Designing a nanobody against an archaeal MoaD/ThiS family protein

The target, a MoaD/ThiS family protein from Candidatus Lokiarchaeota archaeon, has this sequence: MSKNKVIQKELIKDKIELEKKAENYINIIVKFLSAWPSAIGNDKTINLSVEKGTSIRELLDFFNEKYGDIFSQVRKKIIILLNSQHVTALDGLDTRVREKDKVVMFLPFEGG

The starting binder is a 122-residue nanobody: QVQLQESGGGLVQAGGSLRLSCAASGTILEFKAVGWYRQAPGKEREFVATISPFDRTDYADSVKGRFTISRDNAKNTVYLQMNSLKPEDTAVYYCAVGLGIRGTNRDEYAYWGQGTQVTVSS

Co-folded model of the target and the binder:
């Protein structure tokens, strides 16, 4: 096998392995609706790539780790809609997301 | 379509400094692990530095204390500041972006840049 054919065979193998790993990921949309602490942002829409089977709880854990105390202080108050349905009408925080799901998170009332 | 563009490479004397940039389009680096890798002639590509979505950093032993990875989310750009450069740092430097929100798995890269040459003369 020529040197060029060996190199192309290795590149094809690497692409196939990447595609197999990528099949375990889904793309979702997360929106922080209305007033949030400034470090998180208001009306911020985020495209996330997460593993298949990721739960709402795991998404909250990710944002908690990312934003620290400013997220953890409001975490229990967050209202979460999955495709316009309250997660409390589904499996709550154990609800799993799917490809192209839209997760809207908002705070009920921000007092002074 | 995700595109990564490295810049900031060049020729520099030993002991000098360079700052590499990785600018992205089609993806948001804020929520992904981003890494720098390098490949010298005749060698396999090797890990240099990574930054997680949580701003946790890791470095290859050969560059610790000399290189610093950082993130500017407003510019959707990750940087590699390289100080005290040595001839053995000569390589093509690539940035790479992870598949998801996990910050530590170096083997889960979705996209790679085209590379920027760094040449350190003695």
């Amino acid at each position: 096998m020529s040197k060029n054919k060996v190199i192309q065979k290795e590149l094809i193998k690497d692409k196939i392995e990447l595609e197999k790993k990528a099949e375990n990921y889904i793309n979702i949309i997360v929106k922080f609706l209305s007033a949030w602490p400034s470090a998180i942002g208001n009306d911020k829409t985020i495209n996330l790539s997460v593993e298949k089977g990721t739960s709402i709880r795991e998404l909250l854990d990710f944002f908690n780790e990312k934003y620290g105390d400013i997220f953890s202080q409001v975490r229990k108050k967050i209202i979460i809609l999955l495709n316009s349905q309250h997660v409390t009408a589904l499996d709550g925080l154990d609800t799993r997301v799917r490809e192209k799901d839209k997760v809207v998170m908002f705070l009920p009332f921000e007092g002074g | 379509q995700v595109q990564l563009q490295e810049s900031g490479g060049g020729l520099v004397q030993a002991g000098g400094s360079l700052r590499l940039s990785c600018a992205a389009s089609g993806t948001i680096l804020e929520f992904k692990a981003v890494g720098w890798y390098r490949q010298a002639p005749g060698k396999e590509r090797e890990f240099v530095a990574t930054i997680s979505p949580f701003d946790r950093t890791d470095y290859a032993d050969s560059v610790k204390g000399r290189f610093t990875i950082s993130r500017d989310n407003a510019k959707n750009t990750v940087y590699l500041q390289m100080n005290s450069l040595k001839p053995e740092d000569t390589a093509v430097y690539y940035c790479a972006v992870g598949l998801g929100i996990r910050g530590t798995n170096r083997d889960e890269y979705a996209y790679w840049g085209q590379g920027t040459q760094v040449t350190v003369s003695s």

Numbering runs sequentially along each chain, without an antibody scheme. The site is a target strand, around Lys44 to Glu51, and two helices, one bearing Lys21 and the other Phe62 and Lys66. All three nanobody binding loops, CDR1 to CDR3, reach it. Every structure and binding change here is computed, not measured in the lab.

Does P53Y/E108F/A110T hold the target more firmly than the starting design? Pro53 in CDR2 rests on target Phe62 and hydrogen-bonds through the backbone with Lys66, while CDR3's Glu108 and Ala110 only graze the target. No, far less firmly, the prediction says. No reliable pose emerges, so crowding of the helix by tyrosine is only a guess.

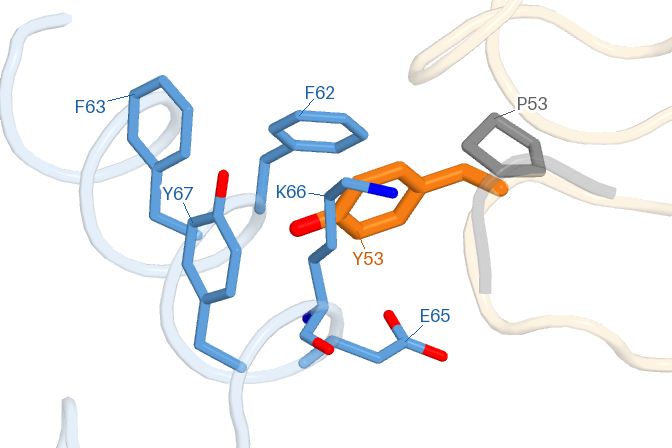
P53Y overlaid on the earlier pose near target Phe62 and Lys66, with the old side chain gray, the new one orange and target residues blue. Dashes in these pictures mark polar contacts in a single prediction; the text follows the consensus of the predictions, so the two can differ.

Could E30W/F54H/A110L weaken the interaction? Glu30 in CDR1 forms a salt bridge with target Lys44, Phe54 in CDR2 lies against Phe62, Glu65 and Lys66, and Ala110 brushes Leu18. Yes, it likely weakens it greatly. The complex cannot be placed with confidence. Tryptophan has no charge to offer Lys44, which may contribute.

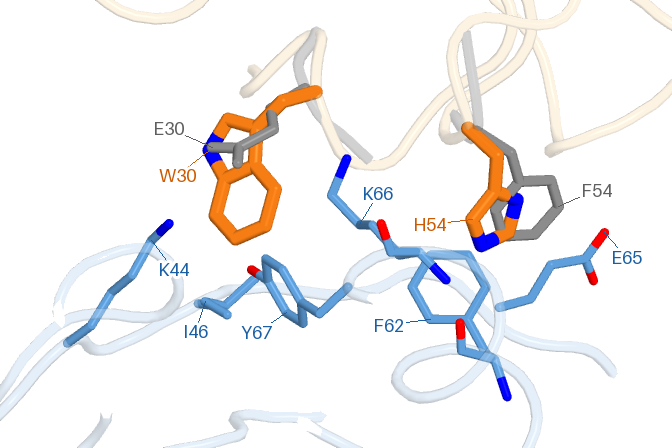
F54H and E30W overlaid on the earlier pose, near target Lys44, Phe62 and Lys66.

Is F31M/F54L/L99H affinity-enhancing, reducing or neutral? Phe31 in CDR1 meets target Ile46, Leu48, Phe62 and Lys66, Phe54 covers the adjoining helix, and Leu99 in CDR3 contacts Leu18, Lys21, Ala22 and Tyr25. It is predicted to be strongly affinity-reducing. The pose is uncertain. Losing two rings and making a leucine polar plausibly erodes the hydrophobic contact.

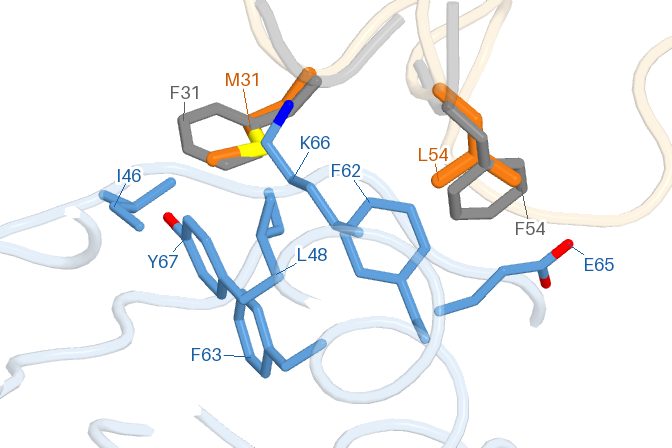
F31M and F54L beside target Ile46, Leu48, Phe62 and Lys66.

Would F54I/I101R/R102H leave the target more firmly bound? Phe54 lies on the Phe62 helix, and in CDR3, Ile101 nestles among target Leu48, Val50 and Phe62 while Arg102 pairs with Glu51. No, the modelled hold is far weaker. No trustworthy pose results. A charge in that oily patch and the loss of a salt bridge could both be costly.

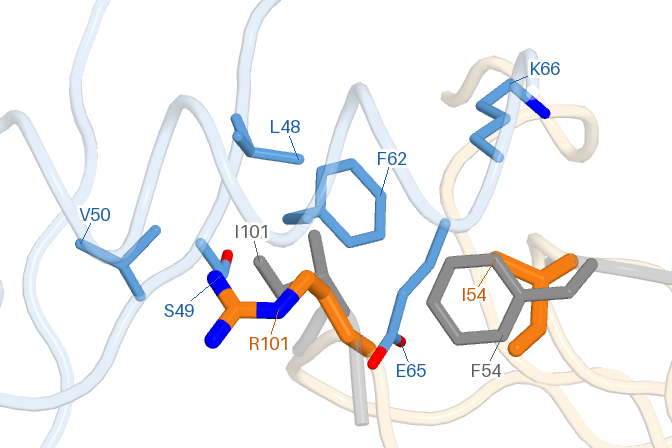
I101R and F54I near target Leu48, Val50 and Phe62.

Might G100D/I101Y/Y109R weaken binding? Gly100 skims target Tyr25 and Ser49, Ile101 pairs backbones with Ser49 and occupies its hydrophobic patch, and Tyr109 has no lasting contact. Yes, a large loss is expected. The binder finds no dependable position, perhaps because two larger side chains cannot fit beside the strand.

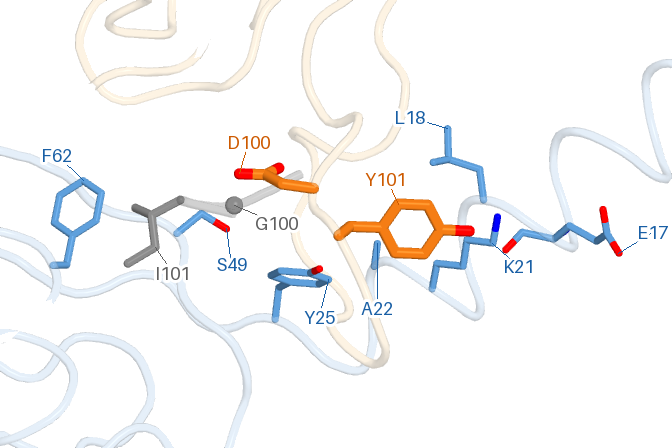
I101Y and G100D overlaid on the earlier pose, near target Tyr25, Ser49 and Phe62.

How should I28T/R106P/E108R be classed for affinity? Ile28 in CDR1 and Arg106 in CDR3 make no steady contact, and Glu108 grazes target Lys21 and Tyr25. It is predicted to be affinity-enhancing, and becomes the best design so far, with all three substitutions carried forward. Arg108 forms a salt bridge with target Asp14, and binder Tyr109 settles against Glu17 and Lys21. Thr28 just reaches Asn47, while Pro106 stays clear. The charge reversal may suit the acidic Asp14, though its effect is not isolated.

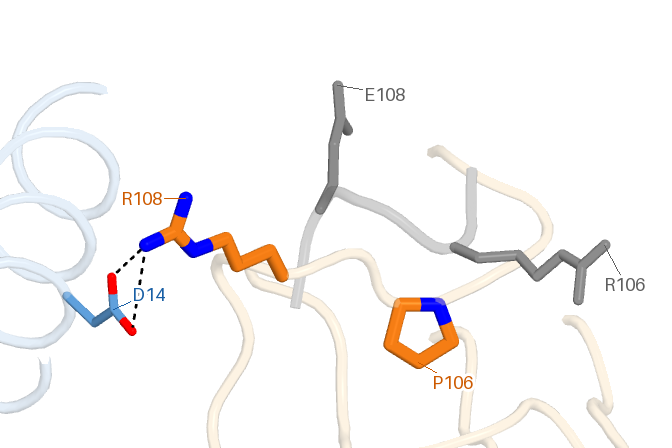
E108R and R106P with target Asp14, the old binder overlaid on the new pose.

Does G100Q/I101L/Y109N grip more firmly than the best design so far? Gly100 lightly touches target Tyr25 and Ser49, Ile101 contacts Ser49, Val50 and Phe62, and Tyr109 leans on Glu17 and Lys21. No, it is computed to grip far less firmly. The binder adopts a different pose, with Gln100 and Asn109 out of contact and Leu101 grazing Glu23. This loop seems to depend on a precise fit.

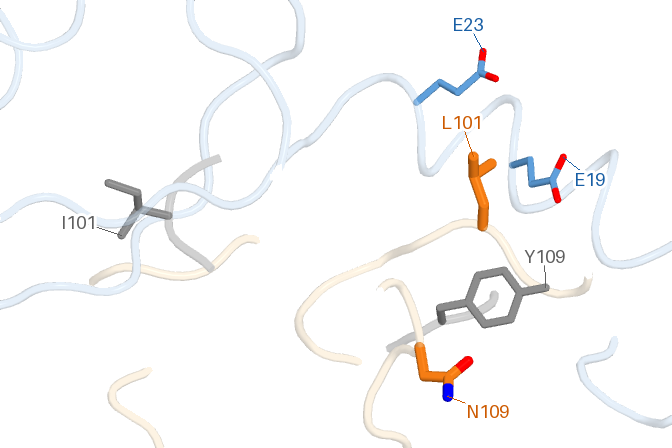
I101L and Y109N with target Glu19 and Glu23, the old binder overlaid on the new pose.

Could R56V/L99Y/Y109F loosen the complex? Arg56 in CDR2 pairs with target Glu65, Leu99 contacts Leu18, Lys21 and Tyr25, and Tyr109 meets Glu17 and Lys21. Yes, it likely loosens it considerably. The pose shifts: Val56 touches nothing steadily, Tyr99 meets Ala22 and Tyr25, and Phe109 only brushes Leu18. Binder Thr28 gains hydrogen bonds to Asn47, but Ile101 loses its pairing with Ser49. The bulkier residue 99 may displace CDR3.

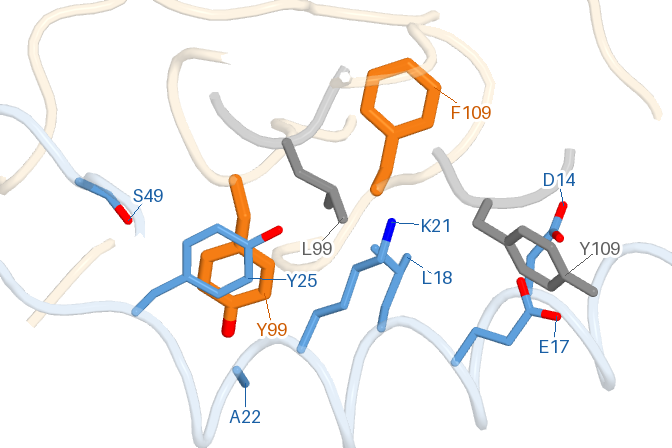
L99Y and Y109F near target Leu18, Lys21, Ala22 and Tyr25.

Would K32N/P53V/G98L enhance affinity, reduce it or leave it alone? Lys32 in CDR1 skims target Ser49, Pro53 contacts Phe62 and Lys66, and Gly98 in CDR3 has no steady partner. It is predicted to enhance it, and these substitutions join the best design so far. Val53 keeps the backbone hydrogen bond and now presses against Lys66 as well as Phe62. Asn32 and Leu98 make no steady contact.

The pose shifts, so binder Thr28 hydrogen-bonds to target Asn47, Phe31 and Ile101 reach more of the hydrophobic surface, and Gly100 pairs backbones with Ser49. The salt bridges from binder Arg56 and Arg108 disappear. Better seating of the loops may explain the gain, but no single substitution can be credited.

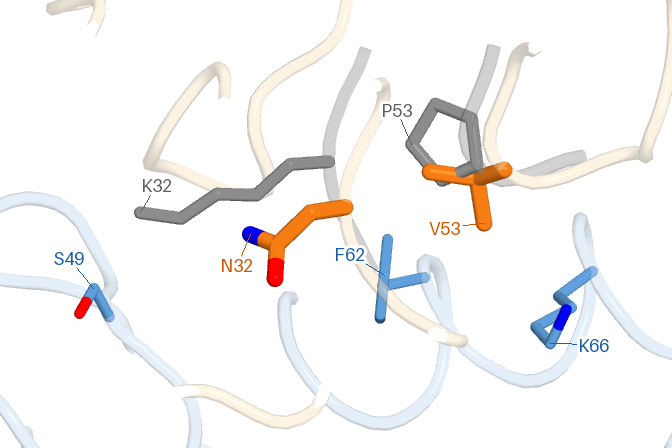
P53V and K32N near target Ser49, Phe62 and Lys66.

Is the target held more firmly with T28D/F31K/R102T? Thr28 bonds to target Asn47, Phe31 sits among Lys44, Ile46, Phe62, Phe63, Lys66 and Tyr67, and Arg102 engages Glu51, Gly53 and Glu58. No, much less firmly in the model. No credible pose remains. Lysine probably suits neither a hydrophobic pocket nor its lysine rim, and threonine cannot form a salt bridge with Glu58.

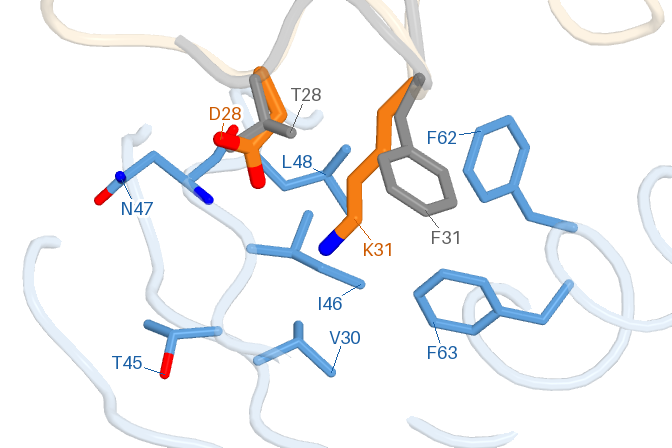
F31K and T28D overlaid on the earlier pose, near target Ile46, Asn47, Phe62 and Phe63.

Could T27S/L99A/G100Y weaken the interaction? Thr27 in CDR1 brushes target Asn47, Leu99 rests on Tyr25 and Ser49, and Gly100 pairs with the Ser49 backbone. Yes, it is expected to weaken it sharply. Ser27 still brushes Asn47, Ala99 keeps only Tyr25, and Tyr100 meets Phe62 without the Ser49 pairing. Binder Ile101 loses its bond to Glu51, suggesting that the new ring pushes the loop off the strand.

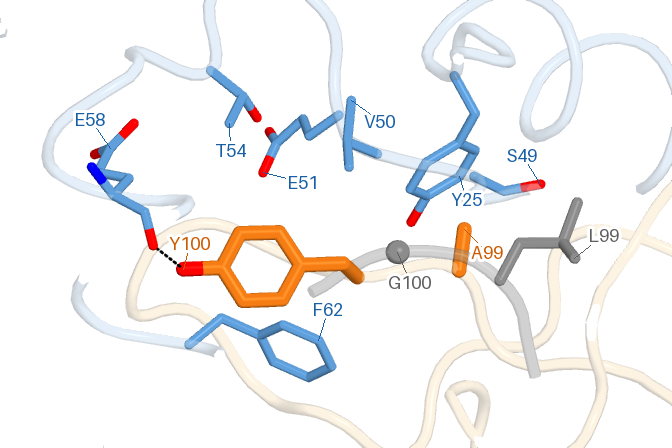
G100Y and L99A near target Tyr25, Ser49 and Phe62.

Where does I101V/D107N/A110G fall: enhancing, reducing or neutral? Ile101 contacts target Leu48, Val50, Thr54, Glu58, Leu59 and Phe62, while Asp107 and Ala110 touch the target only lightly. The predicted affinity is greatly reduced. In a shifted pose, Val101 keeps just Val50 and Phe62, Asn107 loses contact, and Gly110 still grazes Leu18. Backbone bonds to Ser49 and Glu51 vanish. Valine may underfill the pocket.

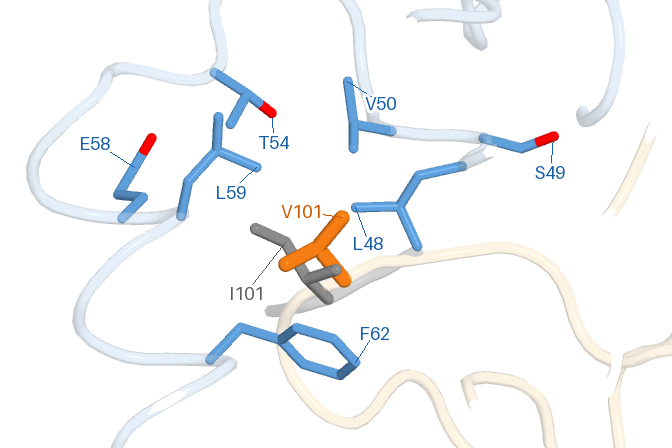
I101V among target Leu48, Val50, Leu59 and Phe62.

Does G100Y/I101A/D107S bind more firmly than the best design so far? Gly100 bonds to target Ser49, Ile101 fills the pocket by Val50, and Asp107 skims Lys21 and Tyr25. No, it is predicted to bind less firmly. The pose moves, with Ala101 out of the pocket, Tyr100 against Phe62, and both Tyr100 and Ser107 hydrogen-bonding to Tyr25. These contacts may partly compensate, since the loss is milder than in the valine design.

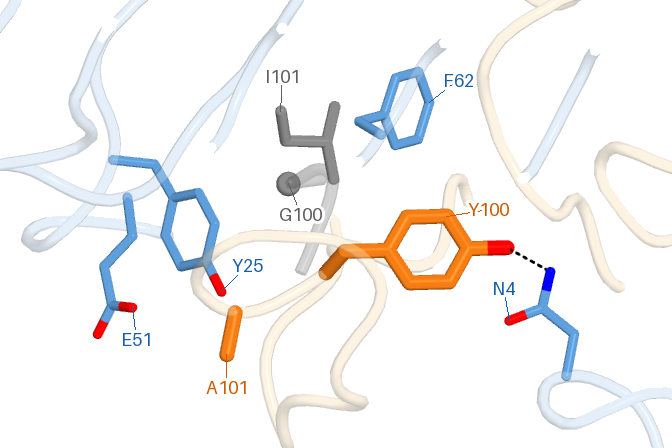
I101A and G100Y near target Tyr25, Glu51 and Phe62, the old binder overlaid on the new pose.

Might F31Y/V53P/I101G weaken binding? Phe31 and Ile101 occupy hydrophobic pockets beside target Phe62, and Val53 lies against Phe62 and Lys66. Yes, the computed loss is large. The binder docks differently: Tyr31 meets Ile46, Leu48 and Ser49, Pro53 moves to Leu48 and Ser49, and Gly101 merely grazes Ala22. Proline was present in earlier working poses, so the changes at the two pockets are likelier causes.

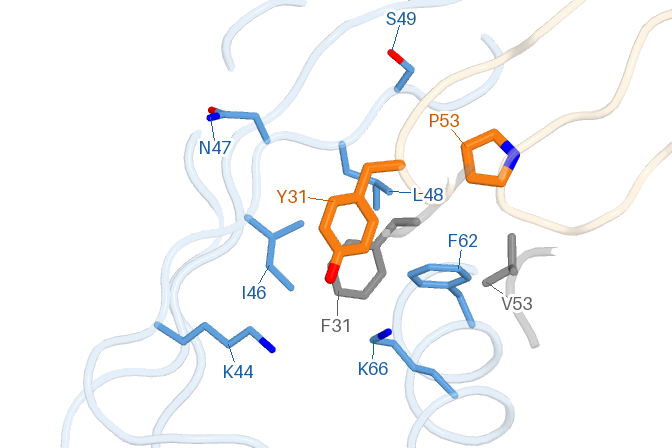
F31Y and V53P near target Ile46, Leu48 and Ser49.

Is T27S/F31Q/G100D enhancing, reducing or neutral for affinity? Thr27 skims target Asn47, Phe31 lies in the pocket by Ile46 and Phe63, and Gly100 bonds to Ser49. It is strongly reducing, by prediction. The pose cannot be trusted. Glutamine is probably too polar for the pocket, and aspartate may crowd the strand.

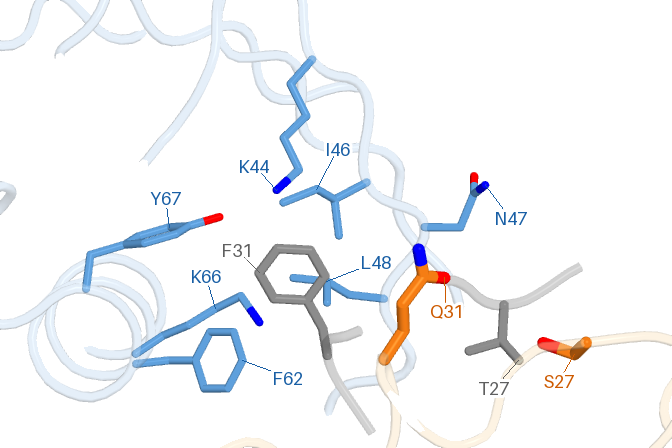
F31Q and T27S near target Ile46, Asn47 and Phe62.

Would F31Y/I101L/R108Y secure the target more firmly? Phe31 and Ile101 fill their pockets beside target Phe62, and Arg108 now only brushes Tyr25 and Glu51. No, the expected hold is far weaker. Tyr31 adds hydrogen bonds to Lys44 and Tyr67, and Tyr108 meets Glu10 and Leu18. Yet the pose shifts, and Leu101 keeps only Val50, Leu59 and Phe62, losing the Glu51 bond. Shape may matter more here than added hydrogen bonds.

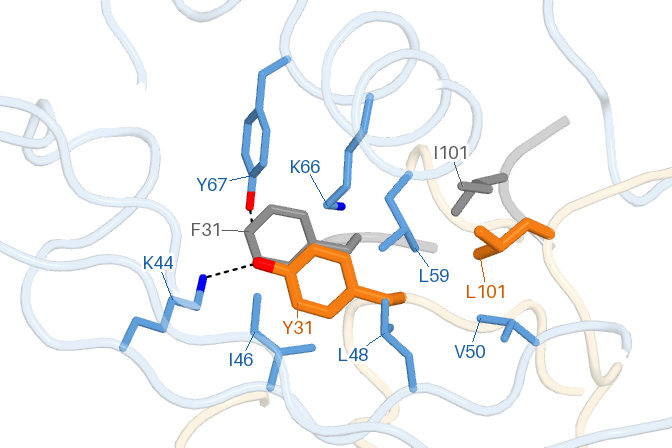
F31Y and I101L among target Lys44, Val50, Leu59 and Tyr67.

Could L99F/I101V/A110N weaken the interaction? Leu99 contacts target Tyr25 and Ser49, Ile101 spans its pocket from Leu48 to Glu58, and Ala110 grazes Leu18. Yes, it likely weakens it substantially. Phe99 and Asn110 both meet Tyr25, and Val101 keeps the hydrophobic partners but loses Glu51, Thr54 and Glu58. Binder Tyr109 loses Leu18, Lys21 and Ala22, possibly displaced by its enlarged neighbours.

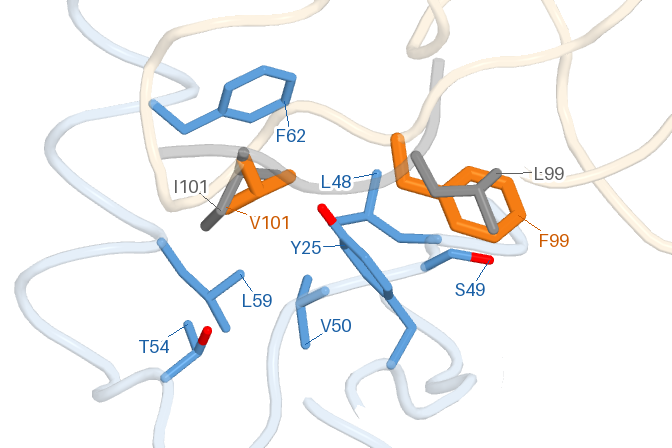
I101V and L99F near target Tyr25, Leu48, Val50 and Phe62.

How does G26Y/T28M/F31A rate for affinity? Gly26 in CDR1 brushes target Asn47, Thr28 touches Ile46 and hydrogen-bonds to Asn47, and Phe31 fills the pocket by Phe63. It is modelled as strongly affinity-reducing. The pose shifts, Tyr26 and Met28 only skim Asn47, and Ala31 reaches just Leu48 and Phe62. Binder Val53 loses its bond to Lys66. Removing both the threonine hydroxyl and the ring probably unseats CDR1.

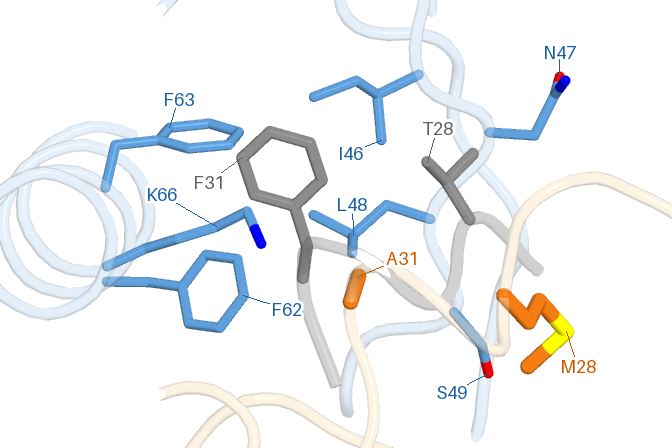
F31A and T28M near target Ile46, Asn47, Leu48 and Phe62.

The overall best design combines I28T/R106P/E108R with K32N/P53V/G98L. It is predicted to bind far better than the start, with a confidently modelled interface.

Its sequence is: QVQLQESGGGLVQAGGSLRLSCAASGTTLEFNAVGWYRQAPGKEREFVATISVFDRTDYADSVKGRFTISRDNAKNTVYLQMNSLKPEDTAVYYCAVLLGIRGTNPDRYAYWGQGTQVTVSS

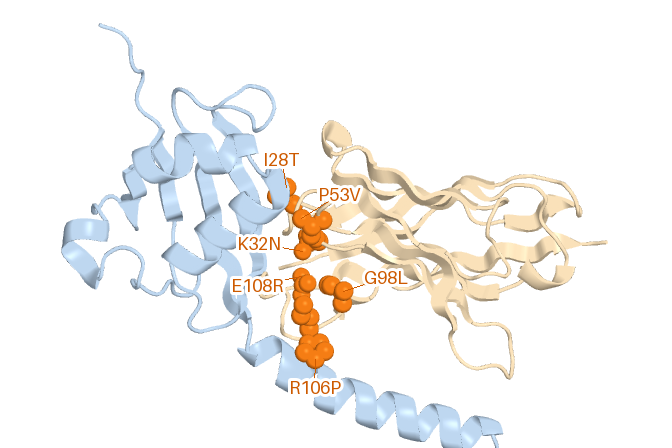
The final complex, with the target pale blue, the binder pale orange and side chains that differ from the start as orange spheres.

What does this target want from a binder? The predictions favor two hydrophobic anchors around target Phe62: an aromatic Phe31 toward Ile46, Phe63 and Tyr67, and a branched Ile101 toward Leu48, Val50 and Leu59. They favor hydrogen bonds along the target strand, from a small polar Thr28 to Asn47, a compact Gly100 to Ser49, and Ile101 and Arg102 to Glu51. Complementary charges flank these, with binder Glu30 facing Lys44 and Arg102 facing Glu58. Binder Val53 and Phe54 supply nonpolar cover near target Lys66, while Leu99 and the aromatic Tyr109 cover Tyr25 and the adjoining helix.

The predictions argue against charging, shrinking or reshaping either anchor, adding a side chain at binder position 100, or replacing Leu99. Both gains came from changes around the anchors that left them intact. Because substitutions always came in groups, these preferences remain inferences from the modelled designs.